Nanobody edits at the interface with CoxG

The target is bacterial carbon monoxide dehydrogenase subunit G (CoxG): MEIEKTLAFAAPPTRIWALLLDPEVMGGCVPGMQSIEVVSPTEYKALMAVKIAFVSAKFRLRTTILEQRAPCYLRCEGTGEDASVASSLKQQSEMFLTEQADGGTQLRVKVRVDVLGRLGSFGLSIMKTKADRMWDEFGQKLADRIESQQATPVEPVAPETAPTPPALPLAEPGAVQPGLPERPSSAIGAEAAPLRSEKIGWGPRLLRALAKHGAPIGERHIRIELVRNGATVTVHLPMEAAGECAALLRDCLRATTKESA

The starting nanobody, numbered sequentially and not by an antibody scheme, is: QVQLVESGGGVVQAGGSLRLSCAASGSSFKILAMAWYRQAPGNVRRLVAAINFIFDRTNYEDSVRGRFTISRDNAENTVSLQMNSLKPEDTAIYYCNVSYFDESDEEIGDSWGQGTQVTVSS

Folding the sequences together gives this model.
């Protein structure tokens, strides 16, 4: 069965790209997603519940990223199995992000799915109708997520590495005269800075740590498990990533303390 | 749209039996599943039993398993609920539900019956 969807979002392609690769975002936006396990920079396992006509399937999915050209193209393939409905699936997907004239993004998705076993007894028309509804729901949830982040009034925690360019200790007084406010205004191209809600969230940070250090191979490793909006996201990292994990945990605890307060 | 006609409710003594029936009618539709729900006073409507017409799979609430049997008629778009060994706590309004594919709109929809009262006296 083949599905092509076009979705539009009021955010630039780099933002949509980051959201699509963020396992917390995907866990909250994909209908029926119960857990996501990040196995490597390019390999994911997931548990997805699909209900149709009082038949509940829980597909164990494995997805591999075959090609990515940030921020505009993603190609994946995957398999899924559920013994309770004696069914399996194979999928191939492509995602195309195109910047629109208004600075938004058009996301075009092409998915080919082969369904084997008893779920095929529903027929292609019924399965395609269900899948199309799930894509519409995903699009709506992602759009809602984008809108809520743009409406956040509180400035998020900034990276601490922005050193102030205060007066240079060696600043020469005579060289800078004028009441020029040097405005050089090197604020050139400083758009109205987006709210700090654009700082990288914990999902992309974990993926970056995984890409830097690789997937764990030995018996000892770091397992990070986060529960958000009823979805569980699990990432396995080698011990070499302990610094990044500790920094992430501190930032998460700081954010939680502020929300509680 | 798909319409449902329910029958078979009534009053019965504890330990007795009742058979509920529900027939679906309409044009250009394919039944995916039929189900019985019940709602006792002051409670939410809860699934009692369901049958998937594609898989021939049945599902039961734990409290009715072994006592209630959902079945479909081969010649008709009809589901029945045979309720045996009835208890006072089975007293509720029982609702039929159908999940269907509308072949004209290519949409998945559902319809509810009006409900039928089942009363089990002790």
């Amino acid at each position: 069965m083949e599905i092509e969807k076009t979705l539009a979002f009021a955010a630039p392609p780099t933002r949509i790209w980051a959201l699509l690769l963020d396992p917390e975002v995907m866990g909250g936006c994909v209908p029926g997603m119960q857990s996501i396990e990040v196995v490597s920079p390019t390999e994911y396992k997931a548990l997805m519940a699909v209900k149709i006509a009082f038949v509940s399937a829980k597909f164990r999915l494995r997805t591999t990223i075959l090609e990515q050209r940030a921020p505009c193209y993603l190609r994946c393939e995957g398999t899924g199995e559920d013994a309770s409905v004696a069914s399996s699936l194979k999928q191939q997907s492509e995602m195309f992000l195109t910047e629109q004239a208004d600075g938004g993004t058009q996301l075009r998705v092409k998915v080919r799915v082969d369904v084997l076993g008893r779920l095929g007894s529903f027929g292609l028309s019924i399965m395609k109708t269900k899948a199309d509804r799930m894509w519409d729901e995903f699009g709506q949830k992602l759009a809602d997520r984008i809108e809520s982040q743009q409406a956040t009034p509180v400035e998020p925690v900034a990276p601490e590495t922005a050193p102030t360019p205060p007066a240079l200790p060696l600043a020469e007084p005579g060289a800078v005269q004028p009441g020029l406010p040097e405005r050089p205004s090197s604020a050139i191209g400083a758009e109205a800075a987006p709210l700090r809600s654009e700082k990288i969230g914990w999902g992309p940070r974990l993926l970056r740590a995984l890409a830097k250090h690789g997937a764990p191979i030995g018996e000892r490793h770091i397992r990070i498990e986060l529960v958000r909006n009823g979805a569980t996201v699990t990432v396995h990292l080698p011990m070499e990533a302990a610094g990044e994990c500790a920094a992430l945990l501190r930032d998460c605890l700081r954010a939680t303390t502020k929300e509680s307060a | 749209q798909v319409q449902l006609v329910e029958s078979g409710g009534g009053v019965v003594q504890a330990g007795g039996s009742l058979r509920l029936s529900c027939a679906a009618s309409g044009s250009s539709f394919k039944i995916l599943a039929m189900a019985w729900y019940r709602q006792a006073p002051g409670n939410v409507r809860r699934l009692v039993a369901a049958i998937n017409f594609i898989f021939d799979r049945t599902n039961y609430e734990d409290s009715v398993r072994g006592r209630f049997t959902i079945s479909r008629d081969n010649a008709e778009n009809t589901v029945s609920l045979q309720m045996n060994s009835l208890k006072p706590e089975d007293t509720a309004i029982y609702y039929c539900n159908v999940s269907y594919f509308d072949e004209s709109d290519e949409e998945i929809g559902d319809s509810w019956g009006q409900g039928t009262q089942v009363t089990v006296s002790s």

The site on CoxG has two main parts: a loop carrying Ala53 and Phe54 that leads into a strand at Val55, and a helical surface from Arg118 to Arg133. The starting binder surrounds target Phe54 with Ala33, Ala35, Leu47 and Ala50, while residues from all three CDRs meet the helical surface. All structures and binding effects here are computed estimates that experiments would have to confirm.

What happens when the binder takes the CDR2 edit Asn52Gly?

Prediction: The mutant ranks lower than the starting design, which is kept. Asn52 hydrogen-bonds to the backbone of target Ala53 and rests against target Val55, whereas the mutant cannot be placed reliably on CoxG. Glycine has no side chain to make either contact, which probably leaves this stretch of the target poorly supported.

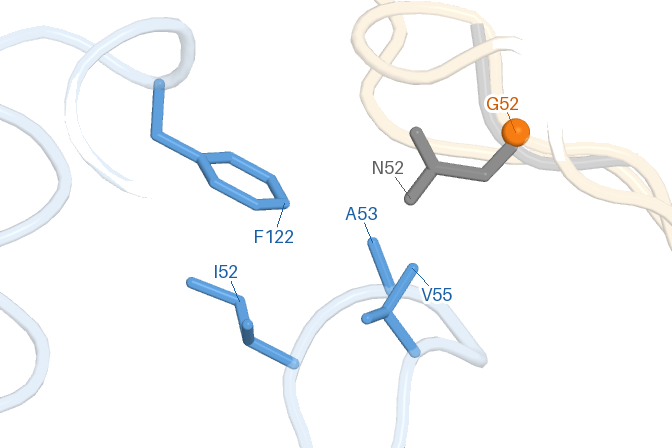
Asn52Gly is overlaid on the earlier pose, with the old residue in gray, the new one in orange and target Ile52, Ala53, Val55 and Phe122 in blue. These views use one predicted model apiece and draw its polar contacts as dashes; the description keeps to bonds found in a majority of the models.

How does Ser99Gln, in CDR3, affect the design?

Prediction: The edit is predicted to be beneficial, and this mutant becomes the best design so far. Ser99 has no consistent contact with CoxG, but the longer glutamine reaches target Phe54. Elsewhere, binder Lys30 gains contact with target Ile126, and binder Ile108 with target Lys130. Fuller packing around the phenyl ring is a plausible source of the gain.

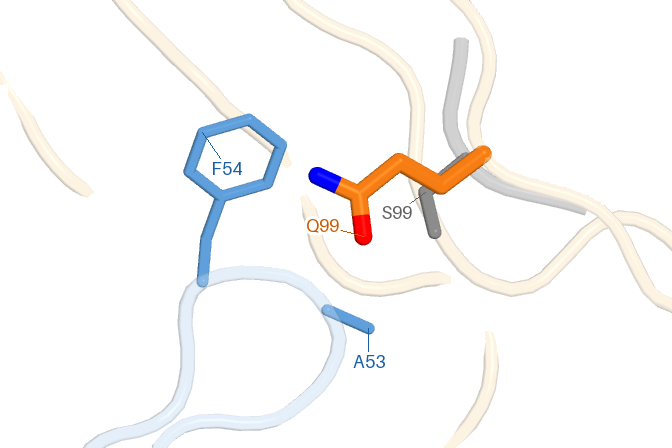
Ser99Gln is shown beside target Ala53 and Phe54.

What is the effect of Ala33Val in CDR1?

Prediction: This mutant ranks far lower than the best design so far. Ala33 fits against target Ala53 and Phe54, and with valine no dependable bound arrangement emerges. The space beside the target loop may be too tight for a branched side chain.

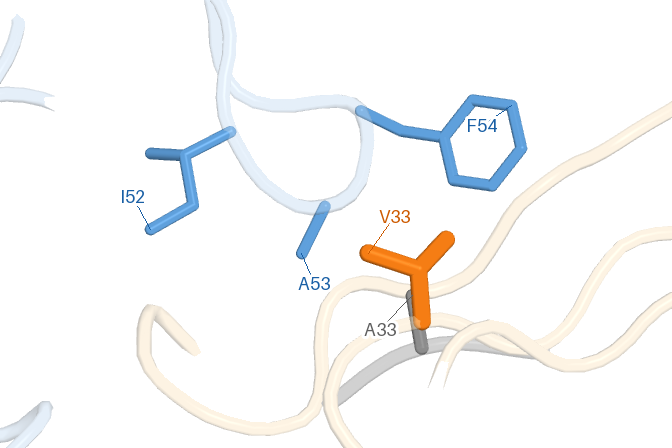
Ala33Val is overlaid on the earlier pose near target Ile52, Ala53 and Phe54.

How does Ala33Ile fare at the same position?

Prediction: It is predicted to be strongly deleterious, so alanine stays. The contacts with target Ala53 and Phe54 give way to an uncertain placement of the binder. Isoleucine offers more hydrophobic surface, but that is presumably of no use without room to bury it.

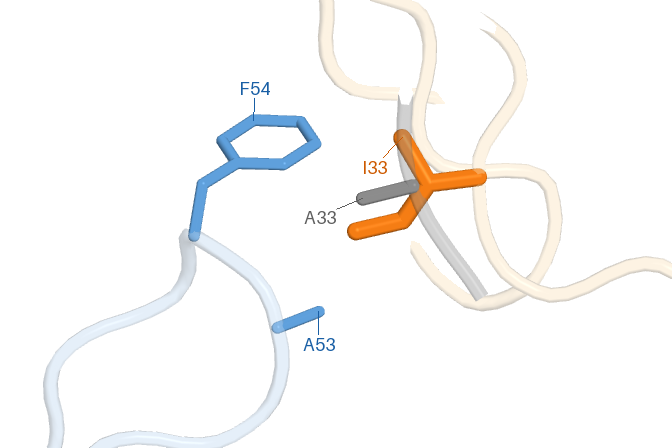
Ala33Ile is shown with target Ala53 and Phe54.

What follows from combining Leu32Phe in CDR1 with Gln99Tyr and Phe101Arg in CDR3?

Prediction: The triple mutant ranks far lower and is dropped. Before the edits, binder Leu32 touches target Phe122 and Ile126, binder Gln99 meets target Phe54, and binder Phe101 lies along target Ser125, Ile126 and Thr129. Afterward, the complex is too uncertain to interpret. The new rings could crowd the interface, and arginine brings charge to a partly hydrophobic patch, but no single edit can be blamed.

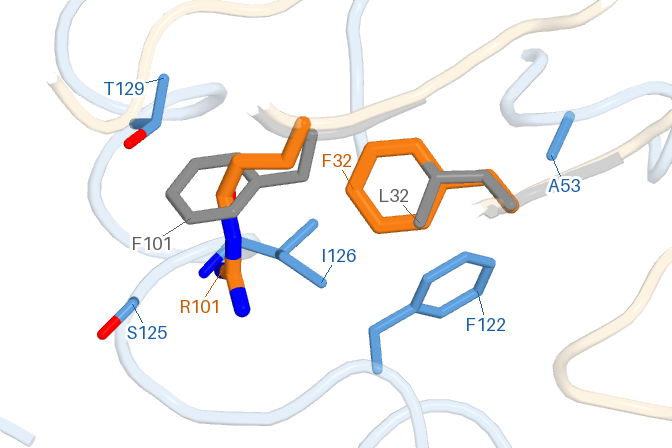
Leu32Phe and Phe101Arg are overlaid on the earlier pose with target Ala53, Phe122, Ser125, Ile126 and Thr129.

How does the binder respond to Leu32Pro and Ala35Gly in CDR1 together with Asn52Gly in CDR2?

Prediction: The combination is predicted to be strongly deleterious and is not kept. It removes side chains that touch both parts of the site: Leu32 at target Phe122 and Ile126, Ala35 at target Phe54, and Asn52 at target Ala53 and Val55. No clear binding mode remains. Asn52Gly is unfavorable alone in the starting design, and the proline and second glycine may add to the cost by altering the backbone.

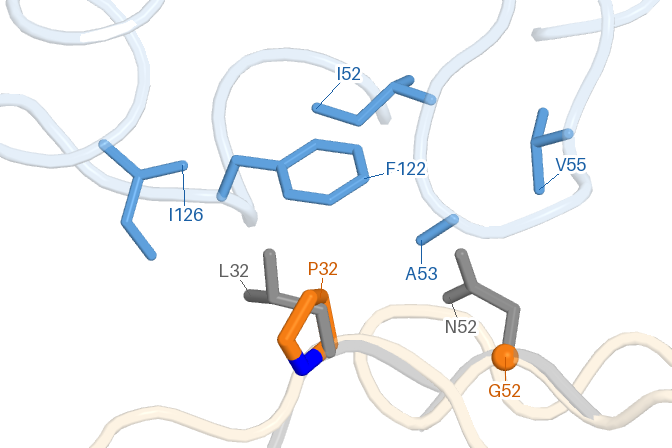
Leu32Pro and Asn52Gly are overlaid on the earlier pose near target Ala53, Val55, Phe122 and Ile126.

What does Ile108Leu do in CDR3?

Prediction: The mutant ranks higher, so Leu108 joins Gln99 in the best design so far. Ile108 contacts target Thr129 and Lys130. Leucine keeps both contacts, adds packing against target Arg133, and restores a hydrogen bond from its backbone to that residue, seen also in the starting design. The two side chains are isomers, so the gain probably reflects shape, with a branch farther from the backbone fitting the helix better.

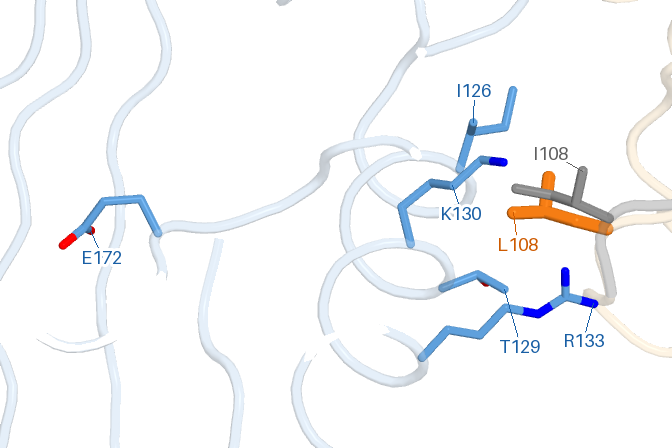
Ile108Leu is shown with target Ile126, Thr129, Lys130 and Arg133.

What is the result of Ala33Gly in CDR1 combined with Asn52Val and Phe55Asp in CDR2?

Prediction: The set is predicted to be beneficial, and all three edits are carried forward. Gly33 only grazes target Ala53 and Phe54, where alanine sits in closer contact. Val52 gives up the hydrogen bond to target Ala53 but lies against target Phe54 as well as Val55. Asp55 trades the phenylalanine's packing against target Val55, Val85, Arg118, Leu119 and Phe122 for a salt bridge with Arg118.

The binder also shifts on CoxG. Its Leu47 leaves target Phe54, its Gln99 reaches target Ala53, and its Arg57 settles against target Arg118 despite their like charges. Extra room at the loop, nonpolar packing and charge pairing may all help, but their shares cannot be separated.

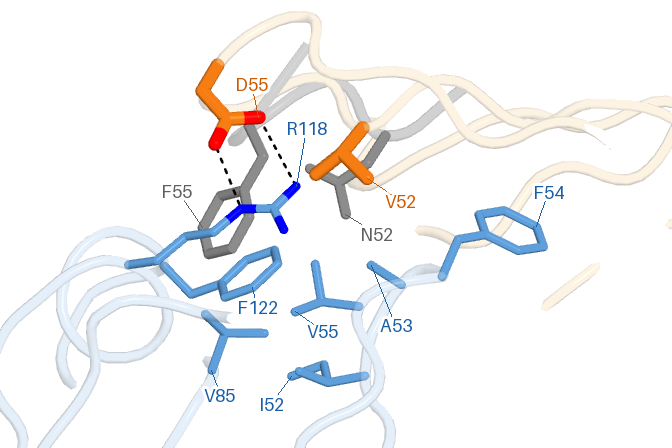
Asn52Val and Phe55Asp are shown with target Ala53, Phe54, Val55, Val85, Arg118 and Phe122.

Where does the CDR1 mutant Gly33Tyr rank?

Prediction: It ranks far lower than the best design so far. Glycine just brushes target Ala53 and Phe54, and with tyrosine the binder has no well-defined position. Together with the valine and isoleucine mutants, this suggests that the light contact here does not signal a cavity waiting to be filled.

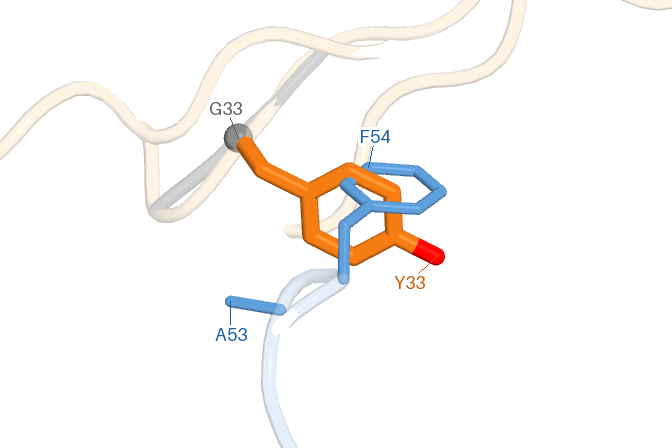
Gly33Tyr is overlaid on the earlier pose beside target Ala53 and Phe54.

What comes of Phe101Tyr in CDR3?

Prediction: The edit is predicted to be neutral, and Phe101 stays. Either ring lies along target Ser125, Ile126 and Thr129. The shared aromatic surface seems to do the work, with no evident gain from the hydroxyl.

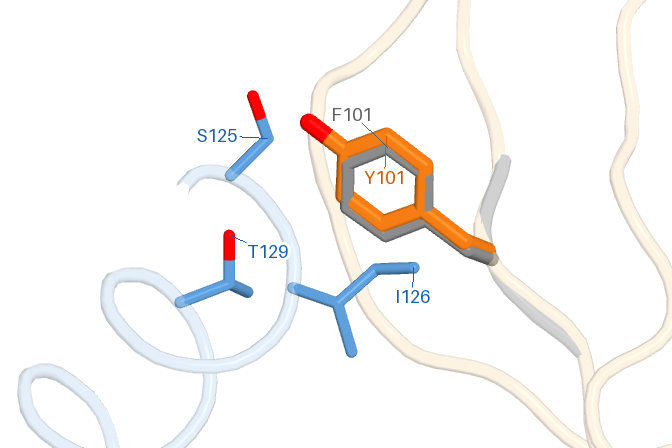
Phe101Tyr is shown against target Ser125, Ile126 and Thr129.

How does Ala35Val, in CDR1, compare with the best design so far?

Prediction: It ranks far lower, and alanine is retained. Valine still touches target Phe54, but binder Tyr37 and Ala50 lose their contacts with that residue, and binder Asn59 loses its hydrogen bond to the Phe54 backbone. The added bulk probably keeps the ring from seating among its other partners.

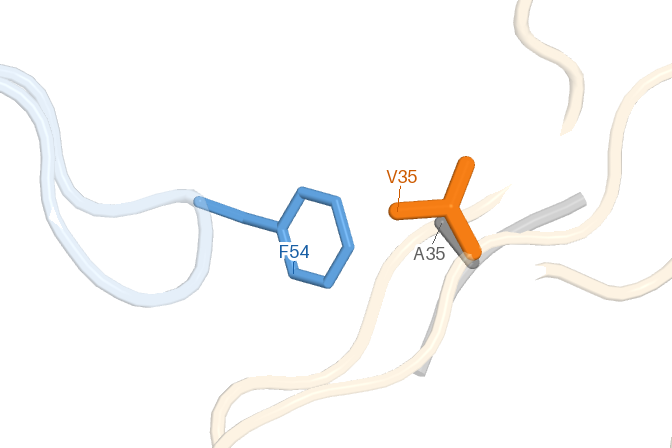
Ala35Val is shown next to target Phe54.

What happens with Lys30Arg in CDR1?

Prediction: The ranking is essentially unchanged, so Lys30 remains. Lysine makes only glancing contact with target Ile126, and arginine merely skims target Phe122 and Ile126. The position appears too peripheral for a swap of positive side chains to matter.

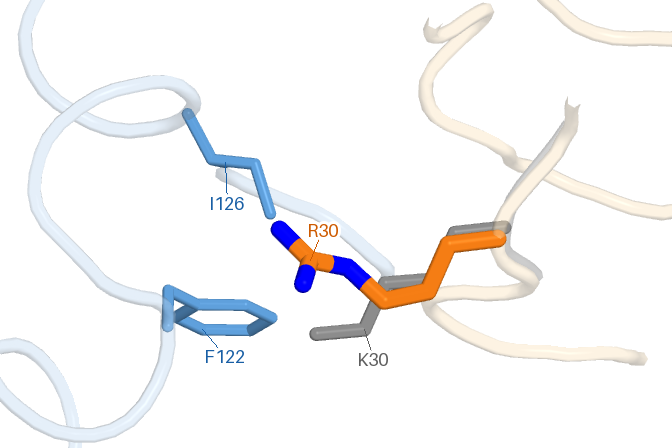
Lys30Arg is shown near target Phe122 and Ile126.

How does the design respond to Val52His in CDR2?

Prediction: This edit is predicted to be strongly deleterious, and valine stays. Histidine keeps the packing against target Phe54 and Val55 and adds hydrogen bonds to the target's Phe54 backbone and Arg118. However, binder Asn59 loses its own bond to that backbone. The larger, polar ring may displace a better interaction or be costly to bury, so new hydrogen bonds need not improve a design.

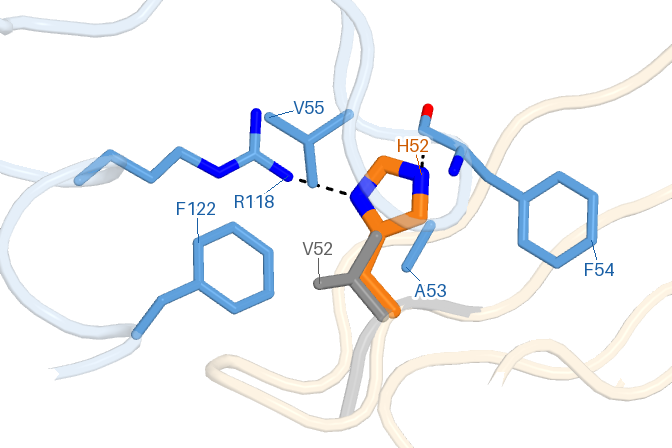
Val52His is shown with target Ala53, Phe54, Val55, Arg118 and Phe122.

What is the effect of Glu107Asp in CDR3?

Prediction: The mutant ranks about level with the best design so far, which keeps Glu107. Both acids form a salt bridge with target Arg133, whose long, flexible side chain can probably accommodate either length.

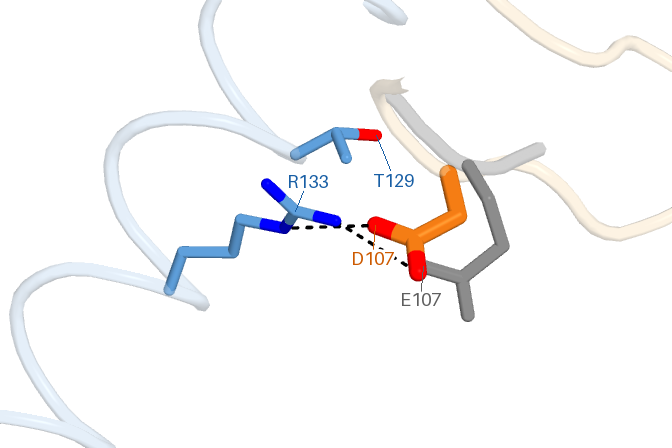
Glu107Asp is shown with target Thr129 and Arg133.

How does Arg57His fare in CDR2?

Prediction: It is predicted to be neutral and is not adopted. Histidine preserves the contact with target Arg118 while removing the close pairing of positive charges. That repulsion may cost little in the first place, perhaps because binder Asp55 offsets it.

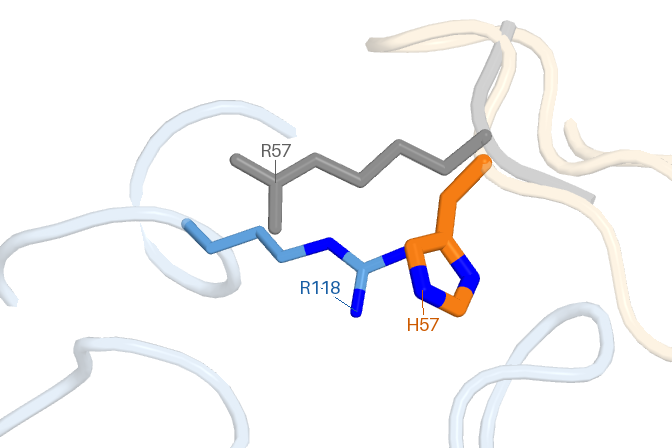
Arg57His is shown beside target Arg118.

The best design overall carries Ala33Gly, Asn52Val, Phe55Asp, Ser99Gln and Ile108Leu. It ranks far higher than the start, and its interface is predicted with confidence.

Its sequence is: QVQLVESGGGVVQAGGSLRLSCAASGSSFKILGMAWYRQAPGNVRRLVAAIVFIDDRTNYEDSVRGRFTISRDNAENTVSLQMNSLKPEDTAIYYCNVQYFDESDEELGDSWGQGTQVTVSS

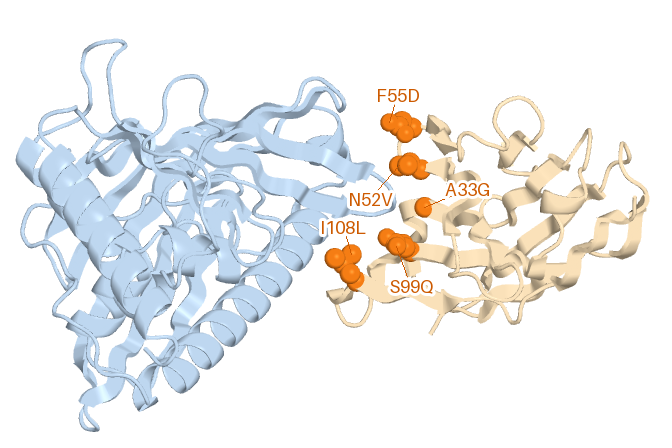
The final complex shows CoxG in pale blue and the binder in pale orange, with side chains that differ from the start as orange spheres.

The predictions favor a binder that encloses target Phe54 without crowding it. On the binder, that means glycine or alanine at 33 and alanine at 35, with Tyr37, Ala50 and a compact residue such as Val52 around the ring. Binder Gln99 has the length to join them, and in the final design it and Asn59 hydrogen-bond to the target loop's backbone.

Along the helical surface, the favored binder presents hydrophobic Leu32 and Ile54, an aromatic ring at 101, and leucine in preference to isoleucine at 108, while its Glu106 backbone bonds to target Thr129. Acids at binder positions 55 and 107 pair with target Arg118 and Arg133, although Asp55 is tested only in combination. Binder positions 30 and 57 tolerate the swaps tried. The clearest things to avoid are side chains larger than alanine at 33 or 35, and glycine or histidine at 52.